User: How does an antibody grip a site that mixes oily side chains, exposed backbone and charges of both signs? My target is a lactose/cellobiose-specific IIB subunit of the phosphotransferase system, from Bacillota.

Target: MKKILIACGSGVATSTVANQKISAYLDEHGFAGKYKIEQCQVSEVVEKSGNVDFCVSTTLVSGDVKCPVLAGLPLLTGVGLDKLYASILEEMQK

Starting Fv: VH: EVQLVQSGAEVKKPGESLKISCKGSGYNFANHLMGWVRQMPGKGLEWMGDIYPESGIITYSEKFKVQVTISADKSISTAYLQWSSLKASDTAMYYCARAGYDESGRGIGGIDYWGQGTLVTVSS VL: DIVMTQTPLSLSVTPGQPASISCRSSQSVLNSDGNNALHWYLQKPGQSPQLLIYKASNRFSGVPDRFSGSGSGTDFTLKISRVEAEDVGVYYCSQGYDPPMTFGQGTKVEIK

Structure prediction before any mutation:
Amino acid sequence: MKKILIACGSGVATSTVANQKISAYLDEHGFAGKYKIEQCQVSEVVEKSGNVDFCVSTTLVSGDVKCPVLAGLPLLTGVGLDKLYASILEEMQK
Amino acid sequence: EVQLVQSGAEVKKPGESLKISCKGSGYNFANHLMGWVRQMPGKGLEWMGDIYPESGIITYSEKFKVQVTISADKSISTAYLQWSSLKASDTAMYYCARAGYDESGRGIGGIDYWGQGTLVTVSS
Amino acid sequence: DIVMTQTPLSLSVTPGQPASISCRSSQSVLNSDGNNALHWYLQKPGQSPQLLIYKASNRFSGVPDRFSGSGSGTDFTLKISRVEAEDVGVYYCSQGYDPPMTFGQGTKVEIK
Repeated sequence: MKKILIACGSGVATSTVANQKISAYLDEHGFAGKYKIEQCQVSEVVEKSGNVDFCVSTTLVSGDVKCPVLAGLPLLTGVGLDKLYASILEEMQK
Repeated sequence: EVQLVQSGAEVKKPGESLKISCKGSGYNFANHLMGWVRQMPGKGLEWMGDIYPESGIITYSEKFKVQVTISADKSISTAYLQWSSLKASDTAMYYCARAGYDESGRGIGGIDYWGQGTLVTVSS
Repeated sequence: DIVMTQTPLSLSVTPGQPASISCRSSQSVLNSDGNNALHWYLQKPGQSPQLLIYKASNRFSGVPDRFSGSGSGTDFTLKISRVEAEDVGVYYCSQGYDPPMTFGQGTKVEIK
């Protein structure tokens, strides 16, 4: 069971869009039921990073982060999306 | 209506600094990438970089990343392109370019609206 | 970087006749979601570029239906079924699949 943290910098529904896209991709690629996603504000990432396997963030994350952080902006912009998904798959297989 | 309005044409000398602007209106400025595209006289289009104003994340083309600075001020819905020391080879038209989104709010990986352009002329 | 190659680079067309422009990418621009990150722009004389076709085949708002796009992966085509005087300018394809965003060299379309 992989635990994934999704962080966005605003109160806009951007983390929900990111969650939906990652969930759909993982379900389509054989990981349905094999992960949990938690959404948070970017200010919470350092605190929560110790309890997750990796983080996907659509904004800059600073501080002593205890897990890998993948740049998630492609989920919103559409640029570099497949490379991000490949990085997510790599984290799922560790 | 989505509008991107750029600052006016500039005539500069080599070595001078310059900051040009692009004001976006008619949409939520913070939630769209704003890019910059150079067009040298008689030439095609070159992507220089973009900024996501909400997060402040900037992506530069390798060609431009030490030559220009991209920034934004969300409070006035304005993006900027800045040189610390202009060269004659910087003479070009510069466009701001907003990332396009489909009806589902997903980025298309392209540009839907362009500014009118800012002509920058750098000559002795 | 993904290289976008347009052919032809210049095109003279009799009014009312069709025109076709090819764009080839050095690698696939088809996202795993099934969408091609391939877009077409027109820069009319003295104007900024404007979006014509996004995601290979979708006409942007206000674009006449005489413009159509097709193709997938690495090979794309823009067609103008009946060229009009207002269609003159330089047509560019672009990819947004992978950074940096890149453009084709442009195809200049003129009326003869």

Reply: It has to cover the nonpolar surface while finding partners for the polar groups it buries. All structures and binding effects here are predicted from modelled interfaces, not measured. Numbering is sequential along each chain. H: and L: mark the antibody's heavy and light chains, and target residues have no prefix. Each round edits the parent, the best design so far.

User: Evaluate H:G107A: better binder, worse binder, or equivalent?

Reply: A worse binder, by prediction. H:Gly107 in CDR-H3 grazes Leu76, Thr77 and Gly78. Alanine adds a methyl and restricts the backbone, which this loop may not accommodate, but the variant has no reliable structure to confirm that. The parent stays.

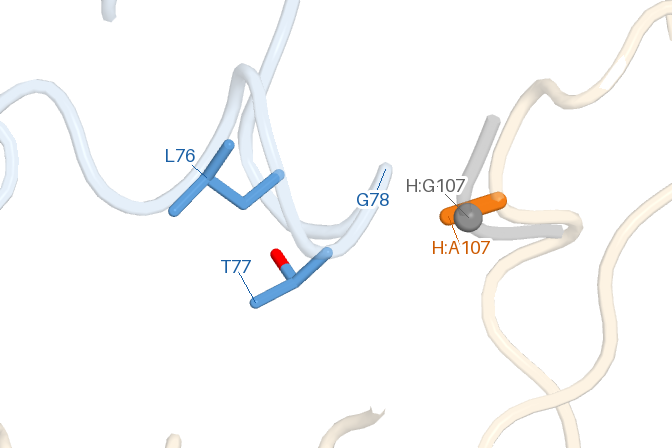
H:G107A beside Leu76, Thr77 and Gly78, with the old side chain gray, the new one orange and target residues blue. These views use one predicted model apiece and draw its polar contacts as dashes; the text counts only contacts that most of the models share.

User: Is binding increased, decreased, or unchanged by L:S32R?

Reply: Predicted binding is decreased. L:Ser32 in CDR-L1 hydrogen-bonds to Asp82 through both backbone and side chain. Arginine offers a complementary charge but cannot be placed with confidence, and may be too long for this spot.

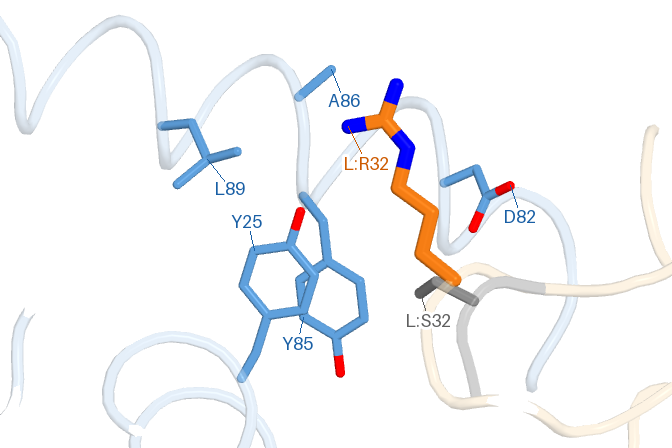
L:S32R near Tyr25, Asp82 and Tyr85.

User: Choose one label for H:Y101W: beneficial, detrimental, or neutral.

Reply: Neutral, as computed. H:Tyr101 in CDR-H3 only brushes Leu76, while tryptophan hydrogen-bonds to its backbone. Elsewhere, L:Asp98 loses its packing against Lys83, perhaps cancelling the gain. Tyrosine stays.

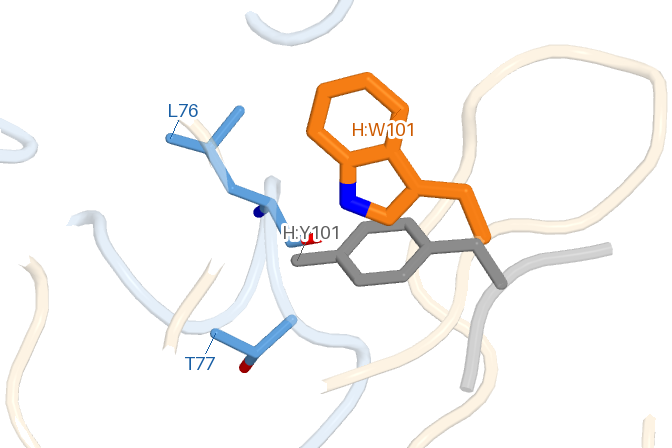
H:Y101W beside Leu76 and Thr77.

User: Does H:E54T make a better, worse, or equivalent binder?

Reply: A worse one is predicted. H:Glu54 in CDR-H2 rests against Ser10 and hydrogen-bonds to its backbone. Threonine is shorter and uncharged, so it probably cannot do the same, though its placement is uncertain.

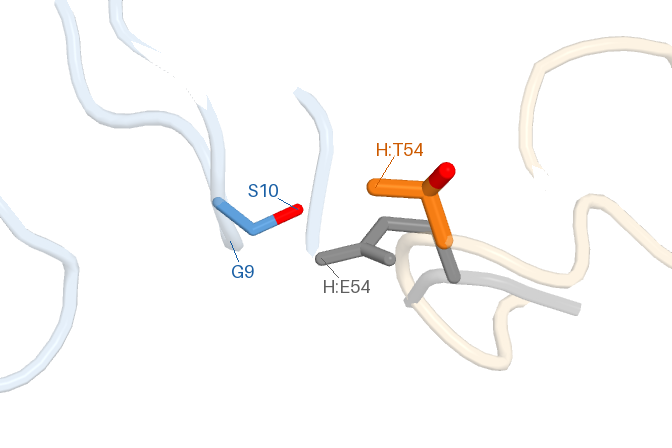
H:E54T beside Gly9 and Ser10.

User: Classify binding after L:S32K as increased, decreased, or unchanged.

Reply: Decreased, in the prediction. No dependable pose emerges, but lysine, like arginine, removes the hydroxyl that bonds to Asp82. Opposite charge alone seems a poor substitute.

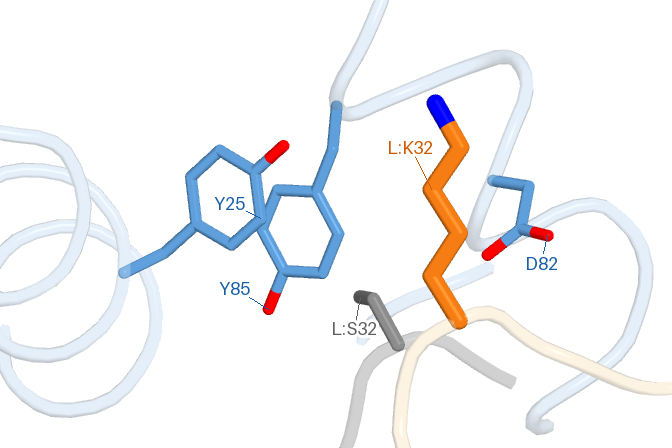
L:S32K near Tyr25, Asp82 and Tyr85.

User: Is H:R106E beneficial, detrimental, or neutral?

Reply: Predicted to be beneficial, and it enters the parent. H:Arg106 in CDR-H3 sits at the edge of contact with Lys21, positive beside positive. Glutamate forms a salt bridge there, plausibly turning repulsion into attraction. L:Asn31 also settles against Asp82, while H:Tyr52 loses its packing with Leu76.

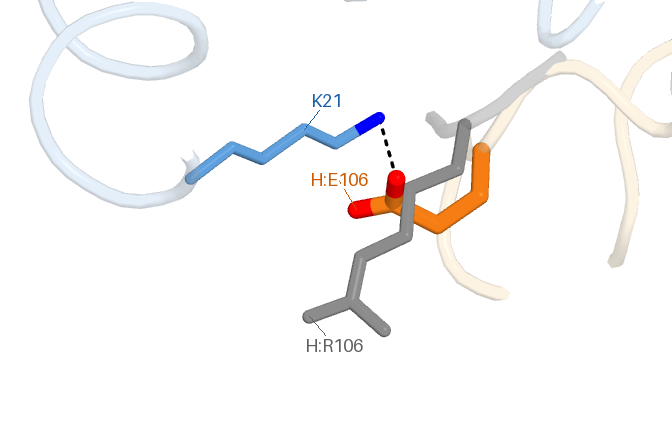
H:R106E beside Lys21.

User: Evaluate H:L33H: better, worse, or equivalent?

Reply: Far worse, as modelled. H:Leu33 in CDR-H1 lies against Thr77. The histidine variant's arrangement is unresolved, but a flat, polar ring probably suits that contact less than a branched hydrocarbon does.

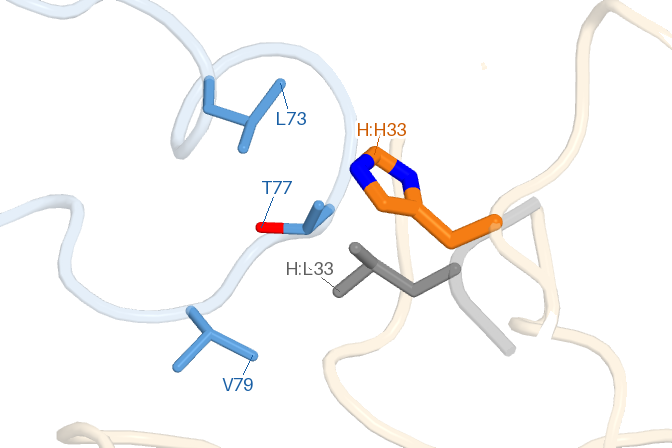
H:L33H near Leu73, Thr77 and Val79.

User: Does H:I57L leave binding increased, decreased, or unchanged?

Reply: Computed binding is decreased. H:Ile57 in CDR-H2 nestles among Thr59, Leu60 and Leu73. Leucine is similarly oily but branches farther from the backbone, suggesting that shape matters, although there is no trustworthy pose to check.

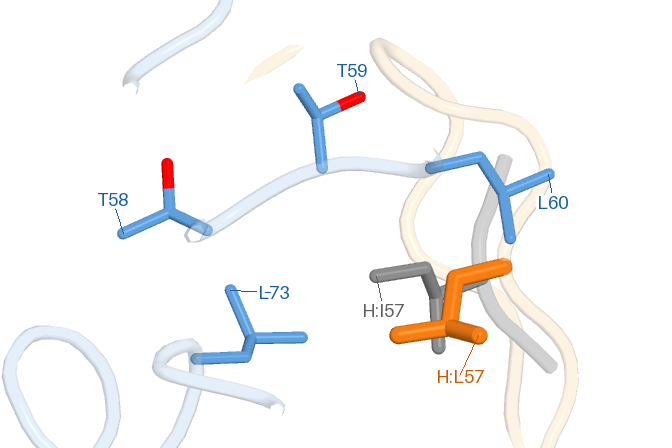
H:I57L near Thr59, Leu60 and Leu73.

User: Label L:S32L: beneficial, detrimental, or neutral.

Reply: Detrimental, by prediction. Leucine's side chain cannot replace serine's hydrogen bond to Asp82 and may crowd the carboxylate with nonpolar bulk. Its own contacts remain uncertain.

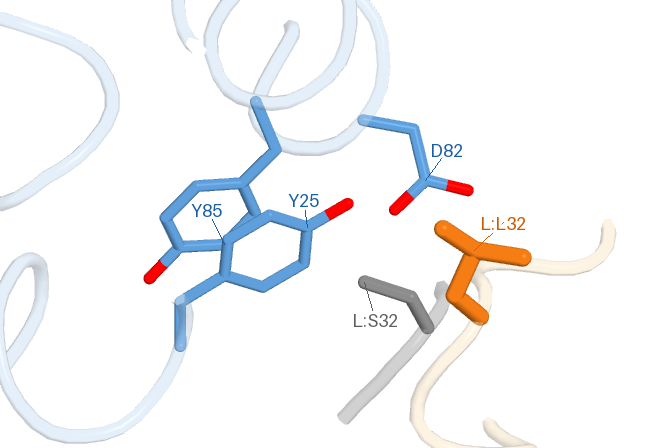
L:S32L near Tyr25, Asp82 and Tyr85.

User: On the current parent, is L:S32K better, worse, or equivalent?

Reply: A far worse binder is predicted, again without a reliable structure. Arginine, lysine and leucine all fall behind serine, which suggests that Asp82 needs a small hydrogen-bonding partner here.

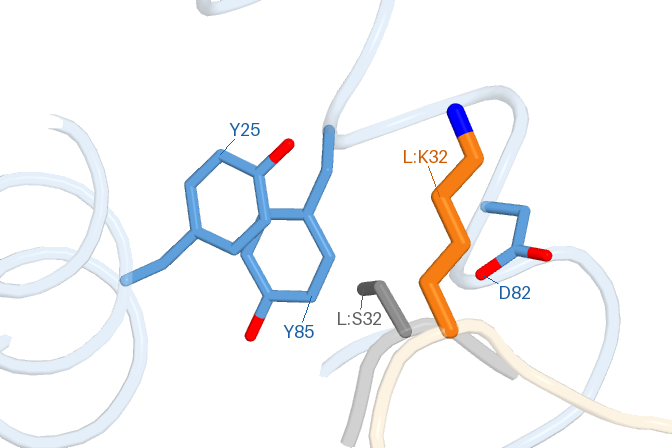
L:S32K with Tyr25, Asp82 and Tyr85.

User: Classify binding after L:Y97H: increased, decreased, or unchanged.

Reply: Greatly decreased, as computed. L:Tyr97 in CDR-L3 makes a backbone-to-backbone hydrogen bond with Gly80, and both leans on and hydrogen-bonds to Asp82. Histidine's smaller ring may fall short of Asp82, though the model cannot place it securely.

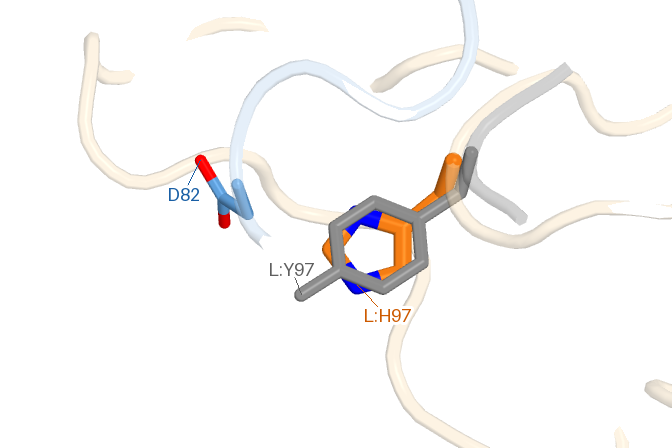
L:Y97H beside Asp82.

User: Which label fits H:E54R: beneficial, detrimental, or neutral?

Reply: Strongly detrimental, in the prediction. In this parent H:Glu54 only skims Gly9 and Ser10, and arginine yields no clear pose, so contacts do not explain the size of the loss. With threonine also worse, this target loop may prefer a carboxylate near its backbone amides.

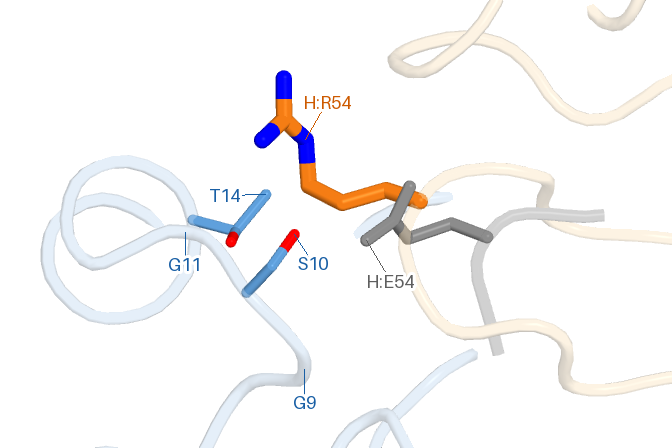
H:E54R near Gly9, Ser10, Gly11 and Thr14.

User: Evaluate H:G107A on the current parent: better, worse, or equivalent?

Reply: A better binder is predicted, and the edit is kept. Where glycine only grazes the target, alanine fits against Thr77. L:Met101 gains contact with Val79, while H:Gly109 loses a backbone hydrogen bond with Thr77. The only difference from the first round is H:R106E, so that neighbour may reposition the loop to make room for the methyl.

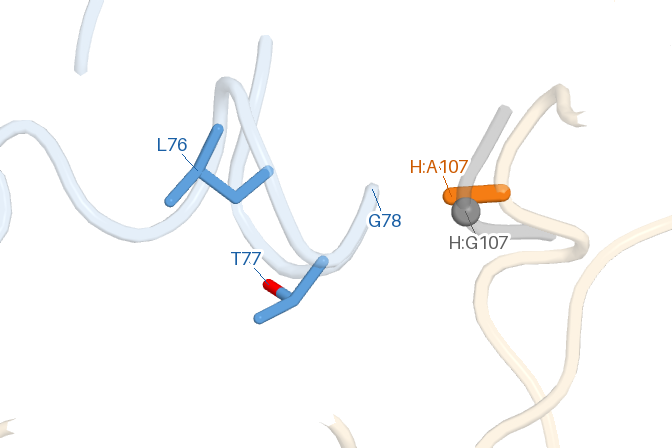
H:G107A beside Leu76, Thr77 and Gly78.

User: Is binding increased, decreased, or unchanged with H:A107M?

Reply: Predicted binding is sharply decreased. Methionine extends beyond Thr77 to Lys21, Leu75, Leu76 and Gly78, but L:Met101 loses its packing with Val79. The bulk may wedge the surfaces apart despite the wider local contact. Alanine stays.

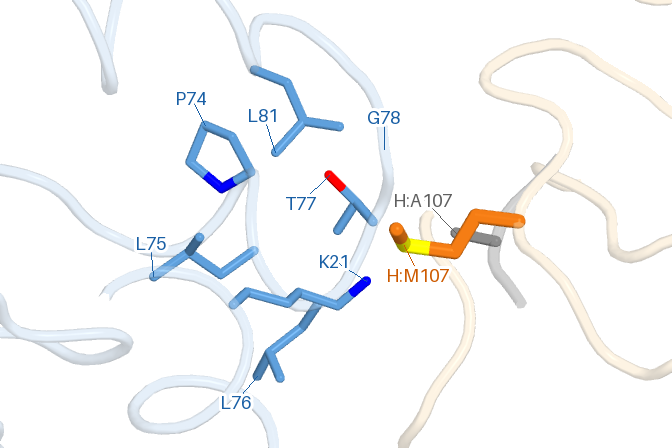
H:A107M among Lys21, Leu75, Leu76, Thr77 and Gly78.

User: Choose a label for L:D33E: beneficial, detrimental, or neutral.

Reply: Beneficial, as modelled, and carried forward. L:Asp33 in CDR-L1 scarcely reaches Leu81. Glutamate lies against it, forms a salt bridge with Lys21 and hydrogen-bonds to Tyr85, although L:Pro99 loses its packing with Gly80. The extra methylene apparently brings the same charge within reach of partners.

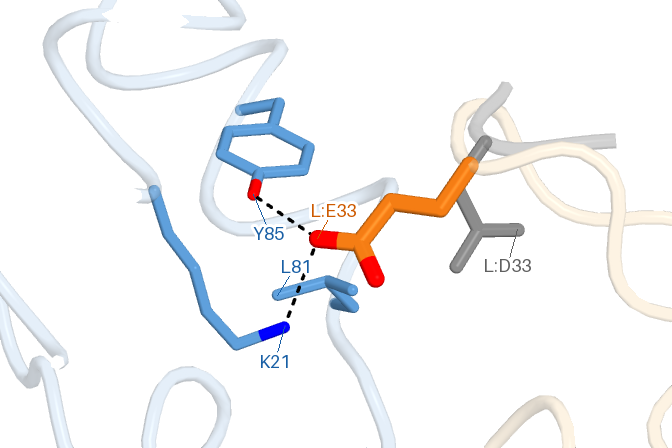
L:D33E near Lys21, Leu81 and Tyr85.

User: Does H:G109A give a better, worse, or equivalent binder?

Reply: A better one, by prediction, and it becomes the parent. H:Gly109 in CDR-H3 has only glancing contact with Thr77 and Val79, whereas alanine sits against Gly78. Its methyl may fill a small gap or steady the loop.

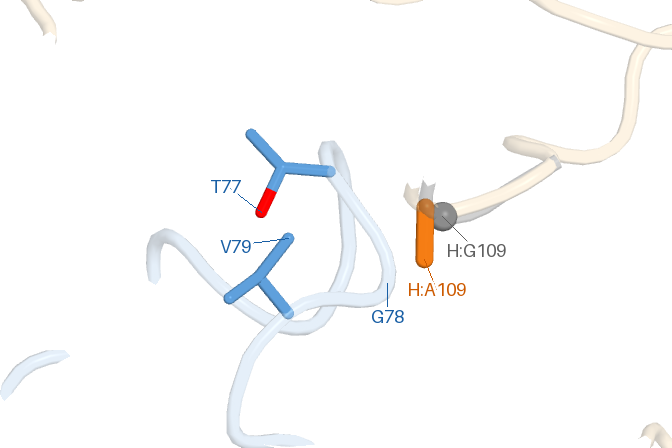
H:G109A beside Thr77, Gly78 and Val79.

User: Which design ranks best overall?

Reply: The one carrying H:R106E/H:G107A/H:G109A/L:D33E. It is predicted to bind far better than the start, and its interface is modelled with confidence.

Final Fv: VH: EVQLVQSGAEVKKPGESLKISCKGSGYNFANHLMGWVRQMPGKGLEWMGDIYPESGIITYSEKFKVQVTISADKSISTAYLQWSSLKASDTAMYYCARAGYDESGEAIAGIDYWGQGTLVTVSS VL: DIVMTQTPLSLSVTPGQPASISCRSSQSVLNSEGNNALHWYLQKPGQSPQLLIYKASNRFSGVPDRFSGSGSGTDFTLKISRVEAEDVGVYYCSQGYDPPMTFGQGTKVEIK

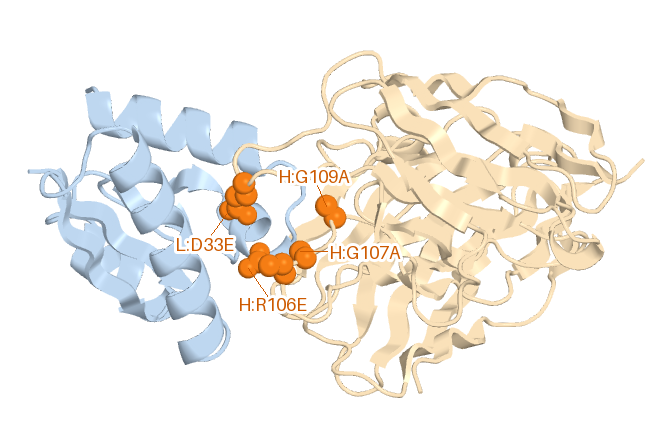
The whole final complex, with the target pale blue, the binder pale orange and side chains that differ from the start as orange spheres.

User: What does this target want from a binder?

Reply: The predictions favor glutamates at H:106 and L:33 to meet Lys21, and at H:54 to meet the Ser10 backbone. At Asp82 they favor the hydrogen bonds of small L:Ser32 and aromatic L:Tyr97. L:Asp98 pairs with Lys83 nearby, though no edit tests it.

For nonpolar contact, they favor H:Leu33 against Thr77, H:Ile57 among Thr59, Leu60 and Leu73, and alanines at H:107 and H:109 against Thr77 and Gly78. H:Ala107 helps only with H:Glu106 in place.

They disfavor long side chains at L:32, even positive ones, arginine at H:54 or H:106, threonine at H:54, histidine at H:33 or L:97, leucine at H:57, and methionine's bulk at H:107.